The starting design was a 94-residue helical minibinder, set against a PTS EIIA type-1 domain-containing protein from Bacilli.

Target sequence: MGKGAAIVPTAAGRVVAPFNGKVETIFHTKHAIGLKSEQGTELLIHVGIDTVKLDGKYFTSHVQSGDLIQAGDVLIDFDIEGIQQEGYDVTTPVIVTNTNDFLHKLMRKQMERLQ

Starting design: GLSPIEKLALEFFEKIKGKNLSSEEKFKILLKLLRKYYPNFPKLQKAVDKAEKNLKNIDEVFDELQDVWAKEVGEDVDFFDIIMYLIRIAVKRQ

The two are predicted to dock like this:
């Protein structure tokens, strides 16, 4: 998986801004949000596994694409219990999405089939 | 090896690399690649056909493609979200 992490929320279902920057894209289903820091780090926070299939149910966004953000700003609230009752995992991948880093990861994966 | 969506992503970024393309030109490249890699998904292909007529509303098209993928293909939807997000940003960047 290259650069990334996963978070398993155990308390409040809340995504907060990890840095100062802007909202690149809030997905229309509000389960995922792309951010760009003032320093150029691009990050995708994807709440849950397969949760796009919930079609926005259990997610509330407090921001719009293009909004400026400061570290600690609340971005998304999500209903952990509701999501789990529907049978979904709330594990939250946090992925560095700078294009060059991601492409290098795919190219490395392509070379692995030669081994 | 790479999945079809991974191959699509690599080909997309190779085709736009070093070129001075408009958002619409980049979006047309994406649509052609969706035809190439996912020809046997009729609802997705109908969404691609509709998108060719609605190039000015790129965000709406990406939203529709995401929804159609989740329902018709249903596979690797999280990874599709990640890949299409990268492409979406690249399409919108000047």
């Amino acid at each position: 998986m290259g650069k990334g992490a996963a978070i398993v929320p155990t308390a409040a279902g809340r995504v907060v801004a990890p840095f100062n920057g802007k909202v690149e894209t809030i997905f229309h289903t509000k389960h995922a949000i792309g951010l760009k820091s003032e320093q150029g780090t691009e990050l995708l926070i994807h709440v849950g596994i397969d949760t796009v299939k919930l079609d926005g149910k259990y997610f509330t966004s407090h921001v719009q694409s293009g909004d400026l953000i400061q570290a600690g700003d609340v971005l998304i609230d999500f209903d952990i219990e509701g999501i789990q009752q529907e049978g979904y995992d709330v594990t939250t991948p946090v992925i560095v999405t700078n294009t060059n880093d991601f492409l290098h990861k795919l190219m490395r994966k392509q070379m692995e089939r030669l081994q | 090896g790479l999945s079809p969506i991974e191959k699509l992503a690599l080909e997309f970024f190779e085709k736009i690399k070093g070129k001075n393309l408009s958002s619409e030109e980049k979006f047309k490249i994406l649509l052609k690649l969706l035809r190439k890699y996912y020809p046997n998904f009729p609802k997705l292909q109908k969404a691609v056909d509709k998108a060719e007529k609605n190039l000015k509303n790129i965000d709406e098209v990406f939203d529709e493609l995401q929804d159609v993928w989740a329902k018709e293909v249903g596979e690797d939807v999280d990874f599709f979200d990640i890949i299409m997000y990268l492409i979406r940003i690249a399409v919108k960047r000047q």

All structures and outcomes here reflect a computer model's view of the interface; none was measured at the bench.

The binder's fifth helix lay across the target's strands. Its Tyr85 rested against target residues including Thr25, Phe27 and Leu44, its Ile82 met target Leu44, Ile95 and Phe102, and its Asp78 hydrogen-bonded to target His46. The fourth helix reached the target's His28 loop. The first helix ran along the target's helical stretch around Leu103 and Leu106, where binder Glu6 formed a salt bridge with target Lys109.

## Variant 1

Gly1 to Gln, Asp78 to Phe and Leu86 to His together gave far poorer predicted binding. Phe78 touched target His46, Pro93 and Ile95, but could not replace the aspartate's hydrogen bonds to target His46 and the Asp50 backbone. His86 gave up packing on target Thr97 and Phe102, Gln1 found no steady partner, and the binder shifted. The starting design remained the working design.

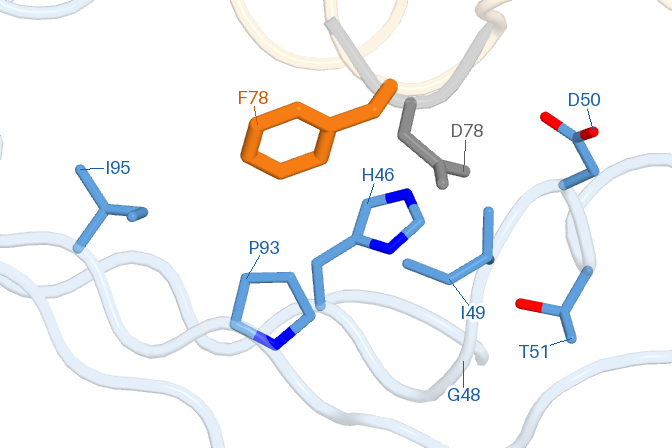
Binder Asp78 to Phe near target His46, Pro93 and Ile95, with the old side chain gray, the new one orange and target residues blue. Throughout, dashed lines are the polar contacts of just the one model drawn; the discussion ignores those that don't recur across predictions.

## Variant 2

Following Asp78 to Glu and Tyr85 to Arg, the binder was predicted to bind much more weakly. The model could not place it with confidence. Glutamate may have been too long for the aspartate's hydrogen bonds, or arginine ill-suited to the tyrosine's largely nonpolar site.

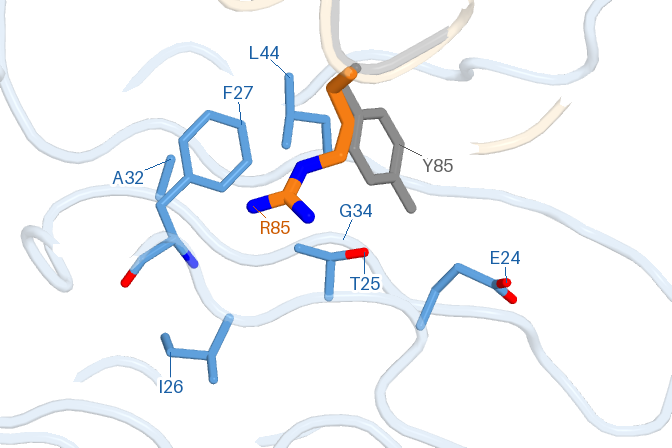
Binder Tyr85 to Arg, overlaid on the earlier pose, near target Thr25, Phe27 and Leu44.

## Variant 3

With Leu2 to Ile, predicted binding went up. Leucine had touched target Lys109 and Gln110, whereas isoleucine touched only Gln110, so the contacts did not explain the gain. This became the working design.

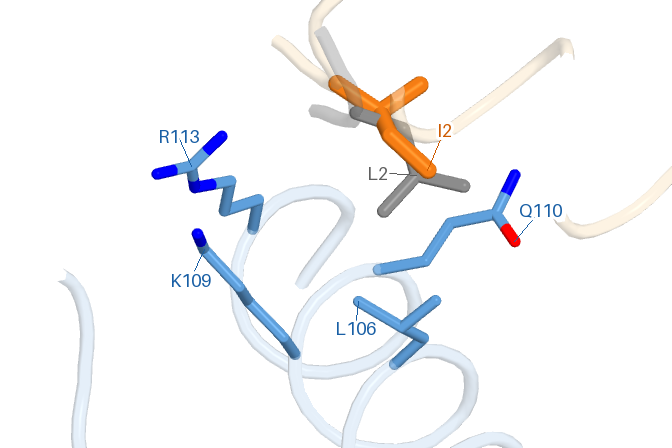
Binder Leu2 to Ile near target Lys109 and Gln110.

## Variant 4

Computed binding strength for Asp63 to Ser was lower than for the working design. Serine kept the hydrogen bond and packing with target His28, although binder Phe79 lost touch with target Phe102. Aspartate's negative charge may have made it a better partner for the histidine.

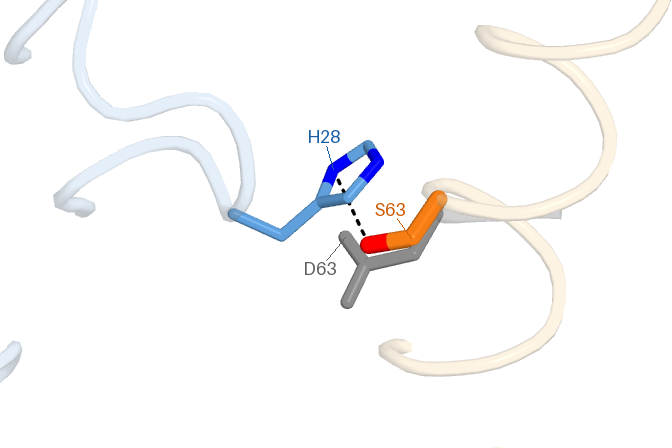
Binder Asp63 to Ser beside target His28.

## Variant 5

As a result of Glu6 to Tyr, Asp78 to Ile and Ile82 to Leu, much predicted affinity was lost. Tyr6 reached the backbone of target Leu106, and Leu82 packed more widely. However, the salt bridge to target Lys109 and position 78's hydrogen bond to target His46 both disappeared, suggesting that extra packing was a poor trade for these polar pairings.

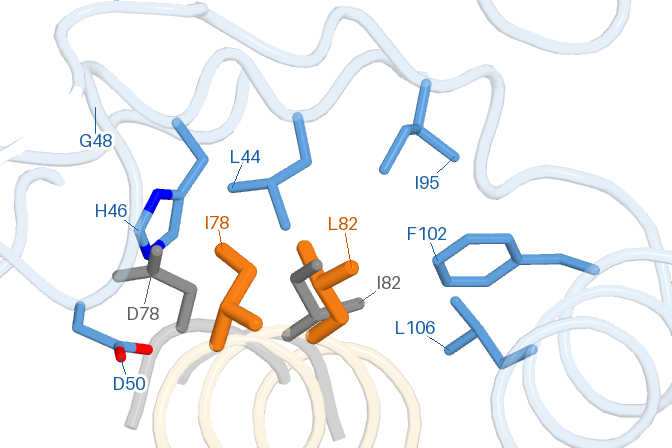
Binder Asp78 to Ile and Ile82 to Leu near target His46, Asp50 and Ile95.

## Variant 6

The binder bearing Ile2 to Leu, Glu6 to Phe and Ile89 to Leu fell far below the working design in the prediction. Phe6 spread over target Leu103, Leu106, Met107 and Gln110 but had no charge to offer Lys109. Leu2 moved to target Met107, while Leu89 still touched target Glu24. The missing salt bridge was one suspect, the reversal of the isoleucine gain another.

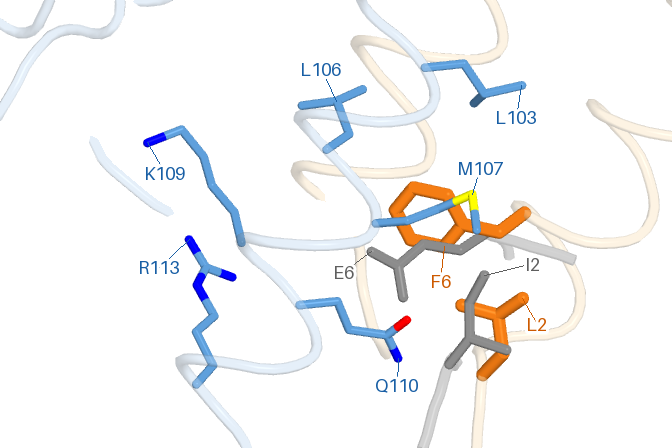
Binder Glu6 to Phe and Ile2 to Leu near target Leu106, Met107 and Lys109.

## Variant 7

Ile82 to Leu with Leu86 to Gln improved predicted binding. Gln86 kept the packing on target Thr97 and Phe102 and added a hydrogen bond to the Thr97 backbone, which leucine's hydrocarbon side chain cannot make. Leu82 only grazed the target. The new bond plausibly helped, though the mutations were not separated. Both entered the working design.

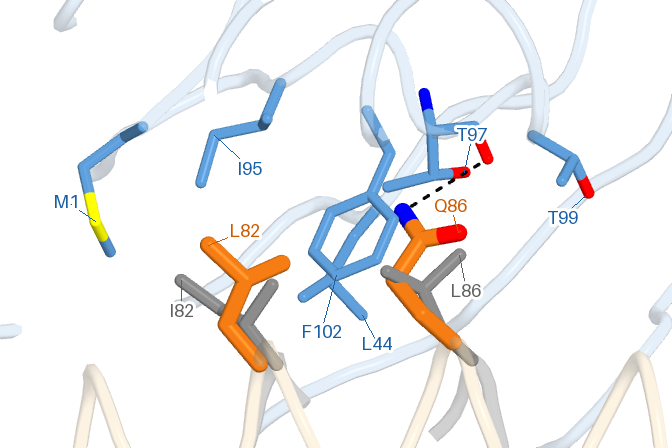
Binder Leu86 to Gln and Ile82 to Leu near target Ile95, Thr97 and Phe102.

## Variant 8

Following Ile2 to Val, Phe79 to Tyr and Arg93 to Gln, modelled binding was much weaker. Val2 traded target Gln110 for Arg113, and Tyr79 merely brushed target Leu106. Neutral Gln93 lost the arginine's salt bridges to target Glu24 and Glu42, perhaps the costliest change.

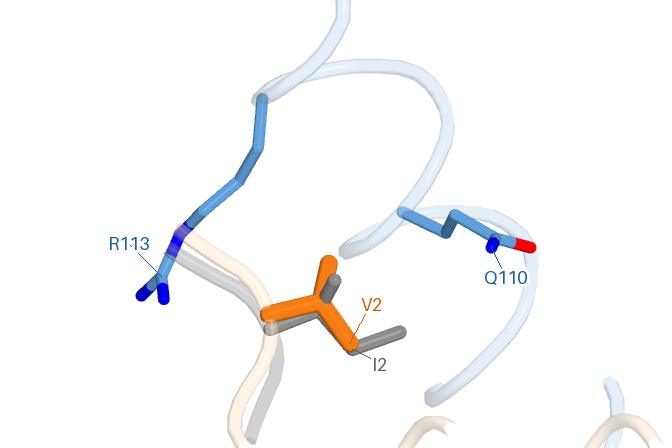
Binder Ile2 to Val near target Gln110 and Arg113.

## Variant 9

With Gly1 to Gln, Glu6 to Phe and Asp67 to Lys, predicted binding dropped steeply, and no reliable pose emerged. The mutations removed the acids that had paired with target Lys109 and His28. Any benefit from putting a positive charge near target Asp55 was apparently insufficient.

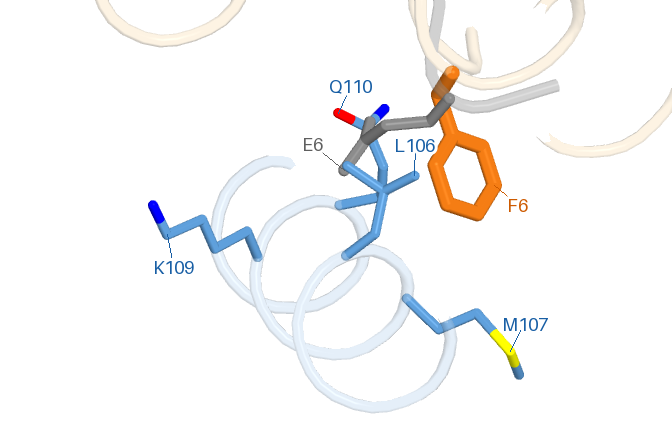
Binder Glu6 to Phe near target Leu106 and Lys109.

## Variant 10

Expected binding strength for Gln66 to Leu, Asp67 to Glu and Leu82 to Ser was far below the working design's. Its placement was uncertain, leaving only inference. Leucine could not reproduce Gln66's hydrogen bond to target Thr29, glutamate lengthened a partner of target His28, and serine put a small polar group by target Leu44 and Ile95.

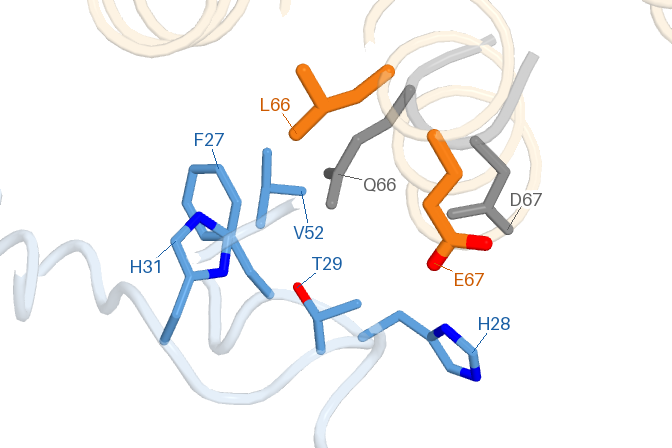
Binder Gln66 to Leu and Asp67 to Glu near target His28 and Thr29.

## Variant 11

Asp78 to Asn and Ile83 to Leu cost a great deal of computed affinity. Asn78 still hydrogen-bonded to target His46 and avoided the like charge of target Asp50, while Leu83 still touched target Phe102. Elsewhere, binder Gln66 lost its bond to target Thr29, and binder Arg93 its bridge to target Glu24. The local contacts offered little explanation.

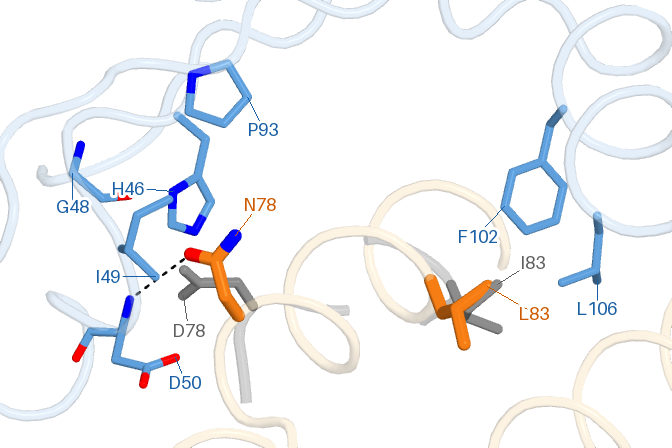
Binder Asp78 to Asn and Ile83 to Leu near target His46, Asp50 and Phe102.

## Variant 12

The binder bearing Gln86 to Phe was predicted to underperform the working design by a wide margin. The ring packed on target Thr97 and Phe102 but could not bond to the Thr97 backbone, and binder Phe13 lost contact with target Thr99. This single mutation suggested that the site preferred a hydrogen-bond donor to aromatic bulk.

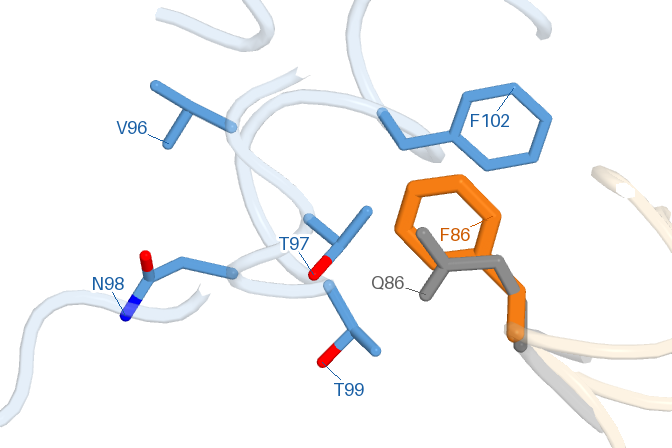
Binder Gln86 to Phe near target Thr97 and Phe102.

## Variant 13

Ala9 to Ser with Tyr85 to Phe gave far poorer modelled binding. Phe85 kept the tyrosine's packing and added target Gly34 and Thr97, while Ser9 just brushed target Leu103. Yet the binder shifted, and its Glu6 separated from target Leu106 and Lys109. Either mutation could have been responsible.

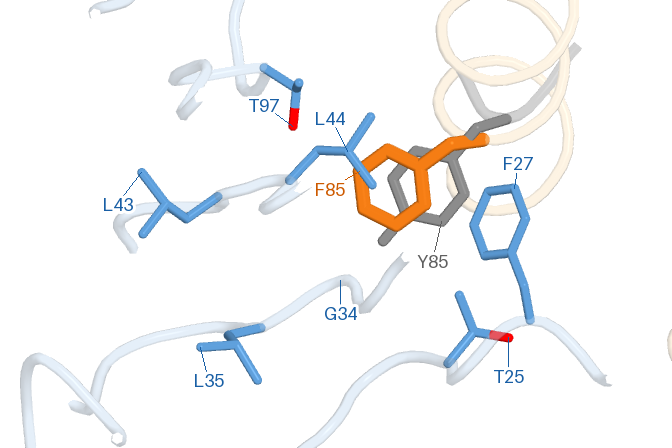
Binder Tyr85 to Phe near target Thr25, Phe27 and Leu44.

## Variant 14

Following Val77 to Ile, Leu82 to Ile and Gln86 to Arg, the binder was expected to bind much more weakly. Arg86 kept the bond to the target's Thr97 backbone, and Ile82 packed more fully, but Ile77 lost target Asp50 and binder Glu6 lost its salt bridge. The backbone bond alone was evidently no guarantee.

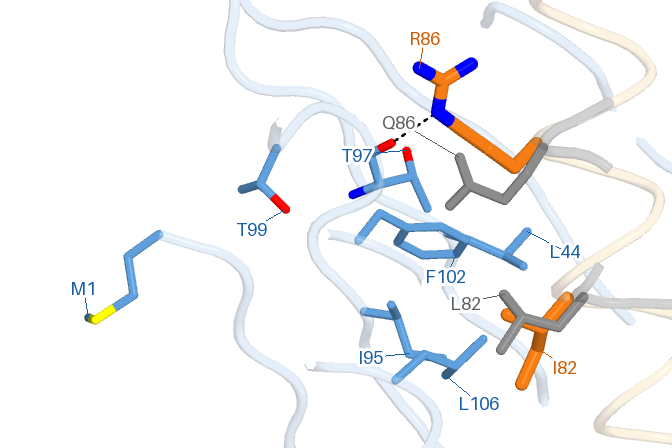
Binder Leu82 to Ile and Gln86 to Arg near target Ile95, Thr97 and Phe102.

## Variant 15

With Lys71 to Asn, Glu75 to Asp and Ile89 to Lys, predicted binding rose. Lys89 still lay against target Glu24, and now formed a salt bridge with target Glu42 and a hydrogen bond to the Thr97 backbone. Positions 71 and 75 had no steady target contact before or after, so a positive charge in this acidic patch was the likeliest, though unproven, cause. All three mutations joined the working design.

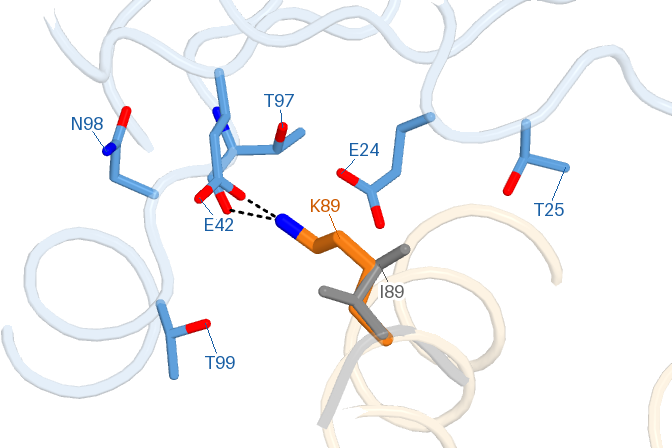
Binder Ile89 to Lys near target Glu24, Glu42 and Thr97.

## Variant 16

Computed binding strength for Tyr85 to Arg, now tested alone, was far lower than for the working design. Again the model found no dependable pose. A flexible, charged chain probably could not replace a flat ring against target Phe27, Gly34 and Leu44.

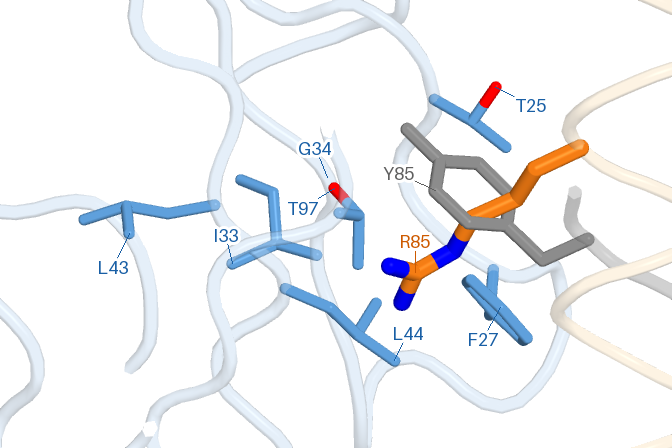
Binder Tyr85 to Arg, overlaid on the earlier pose, near target Phe27, Gly34 and Leu44.

## Variant 17

As a result of Ile2 to Asp, Glu6 to Gln and Lys89 to Tyr, predicted affinity fell sharply, and the binder could not be placed reliably. The mutations removed the charges that had paired with target Lys109 and Glu42, along with the nonpolar side chain against target Gln110 and Arg113. Any of these might have contributed.

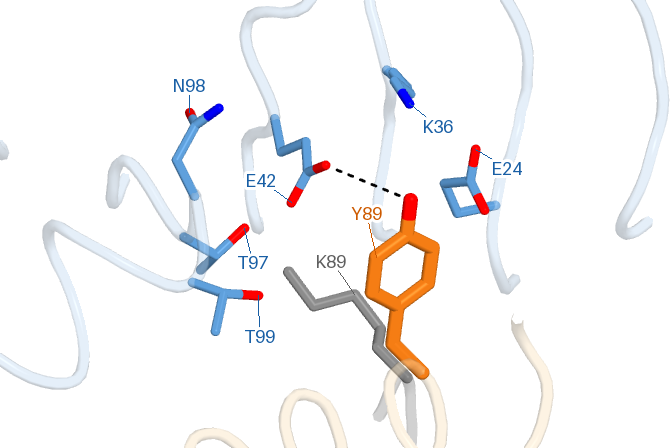
Binder Lys89 to Tyr near target Glu24, Glu42 and Thr97.

## Variant 18

The binder bearing Tyr85 to Met did far worse than the working design in the model. Methionine touched target Phe27, Leu44 and Thr97 but no longer reached Glu24, Thr25 or Gly34. Being hydrophobic was apparently not enough without the tyrosine's broad shape.

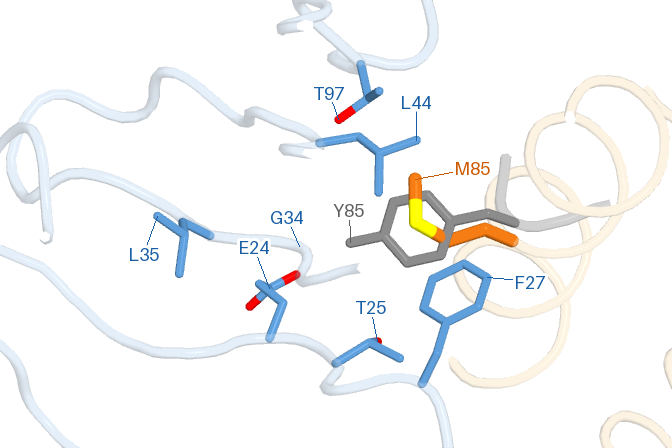
Binder Tyr85 to Met near target Thr25, Phe27 and Leu44.

## What the target wanted

Variant 15 was the best overall, with a confidently modelled interface and far better predicted binding than the start. It carried Leu2 to Ile, Lys71 to Asn, Glu75 to Asp, Ile82 to Leu, Leu86 to Gln and Ile89 to Lys.

Final design: GISPIEKLALEFFEKIKGKNLSSEEKFKILLKLLRKYYPNFPKLQKAVDKAEKNLKNIDEVFDELQDVWANEVGDDVDFFDLIMYQIRKAVKRQ

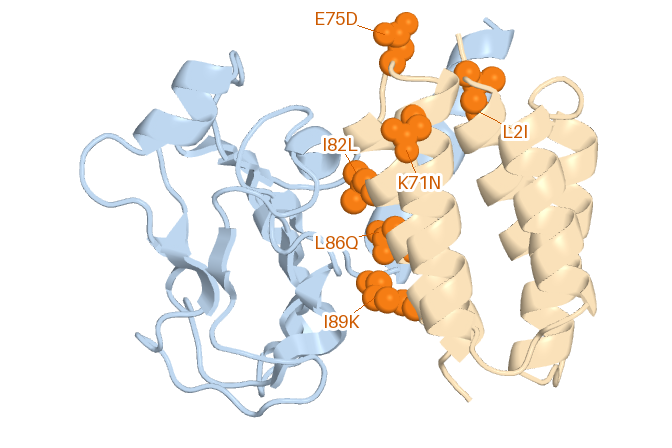
The final complex, with the target pale blue, the binder pale orange and side chains that differ from the start as orange spheres.

The predictions favored tyrosine at binder position 85, covering the strands around target Phe27 and Leu44. Nearby, they favored glutamine at 86, reaching the target's Thr97 backbone, and positive side chains at 89 and 93, facing target Glu24 and Glu42. Aspartate was preferred at binder 63, beside target His28, and at 78, beside target His46. Along the target's helical stretch, the best design had isoleucine at 2, nonpolar Leu10 and Phe13, and Glu6 paired with target Lys109. Every variant altering binder Glu6 or Asp78 fared much worse, though each carried other mutations too.

The predictions argued against replacing binder Tyr85, putting an aromatic ring at 86, or trading salt bridges and hydrogen bonds for extra hydrophobic contact.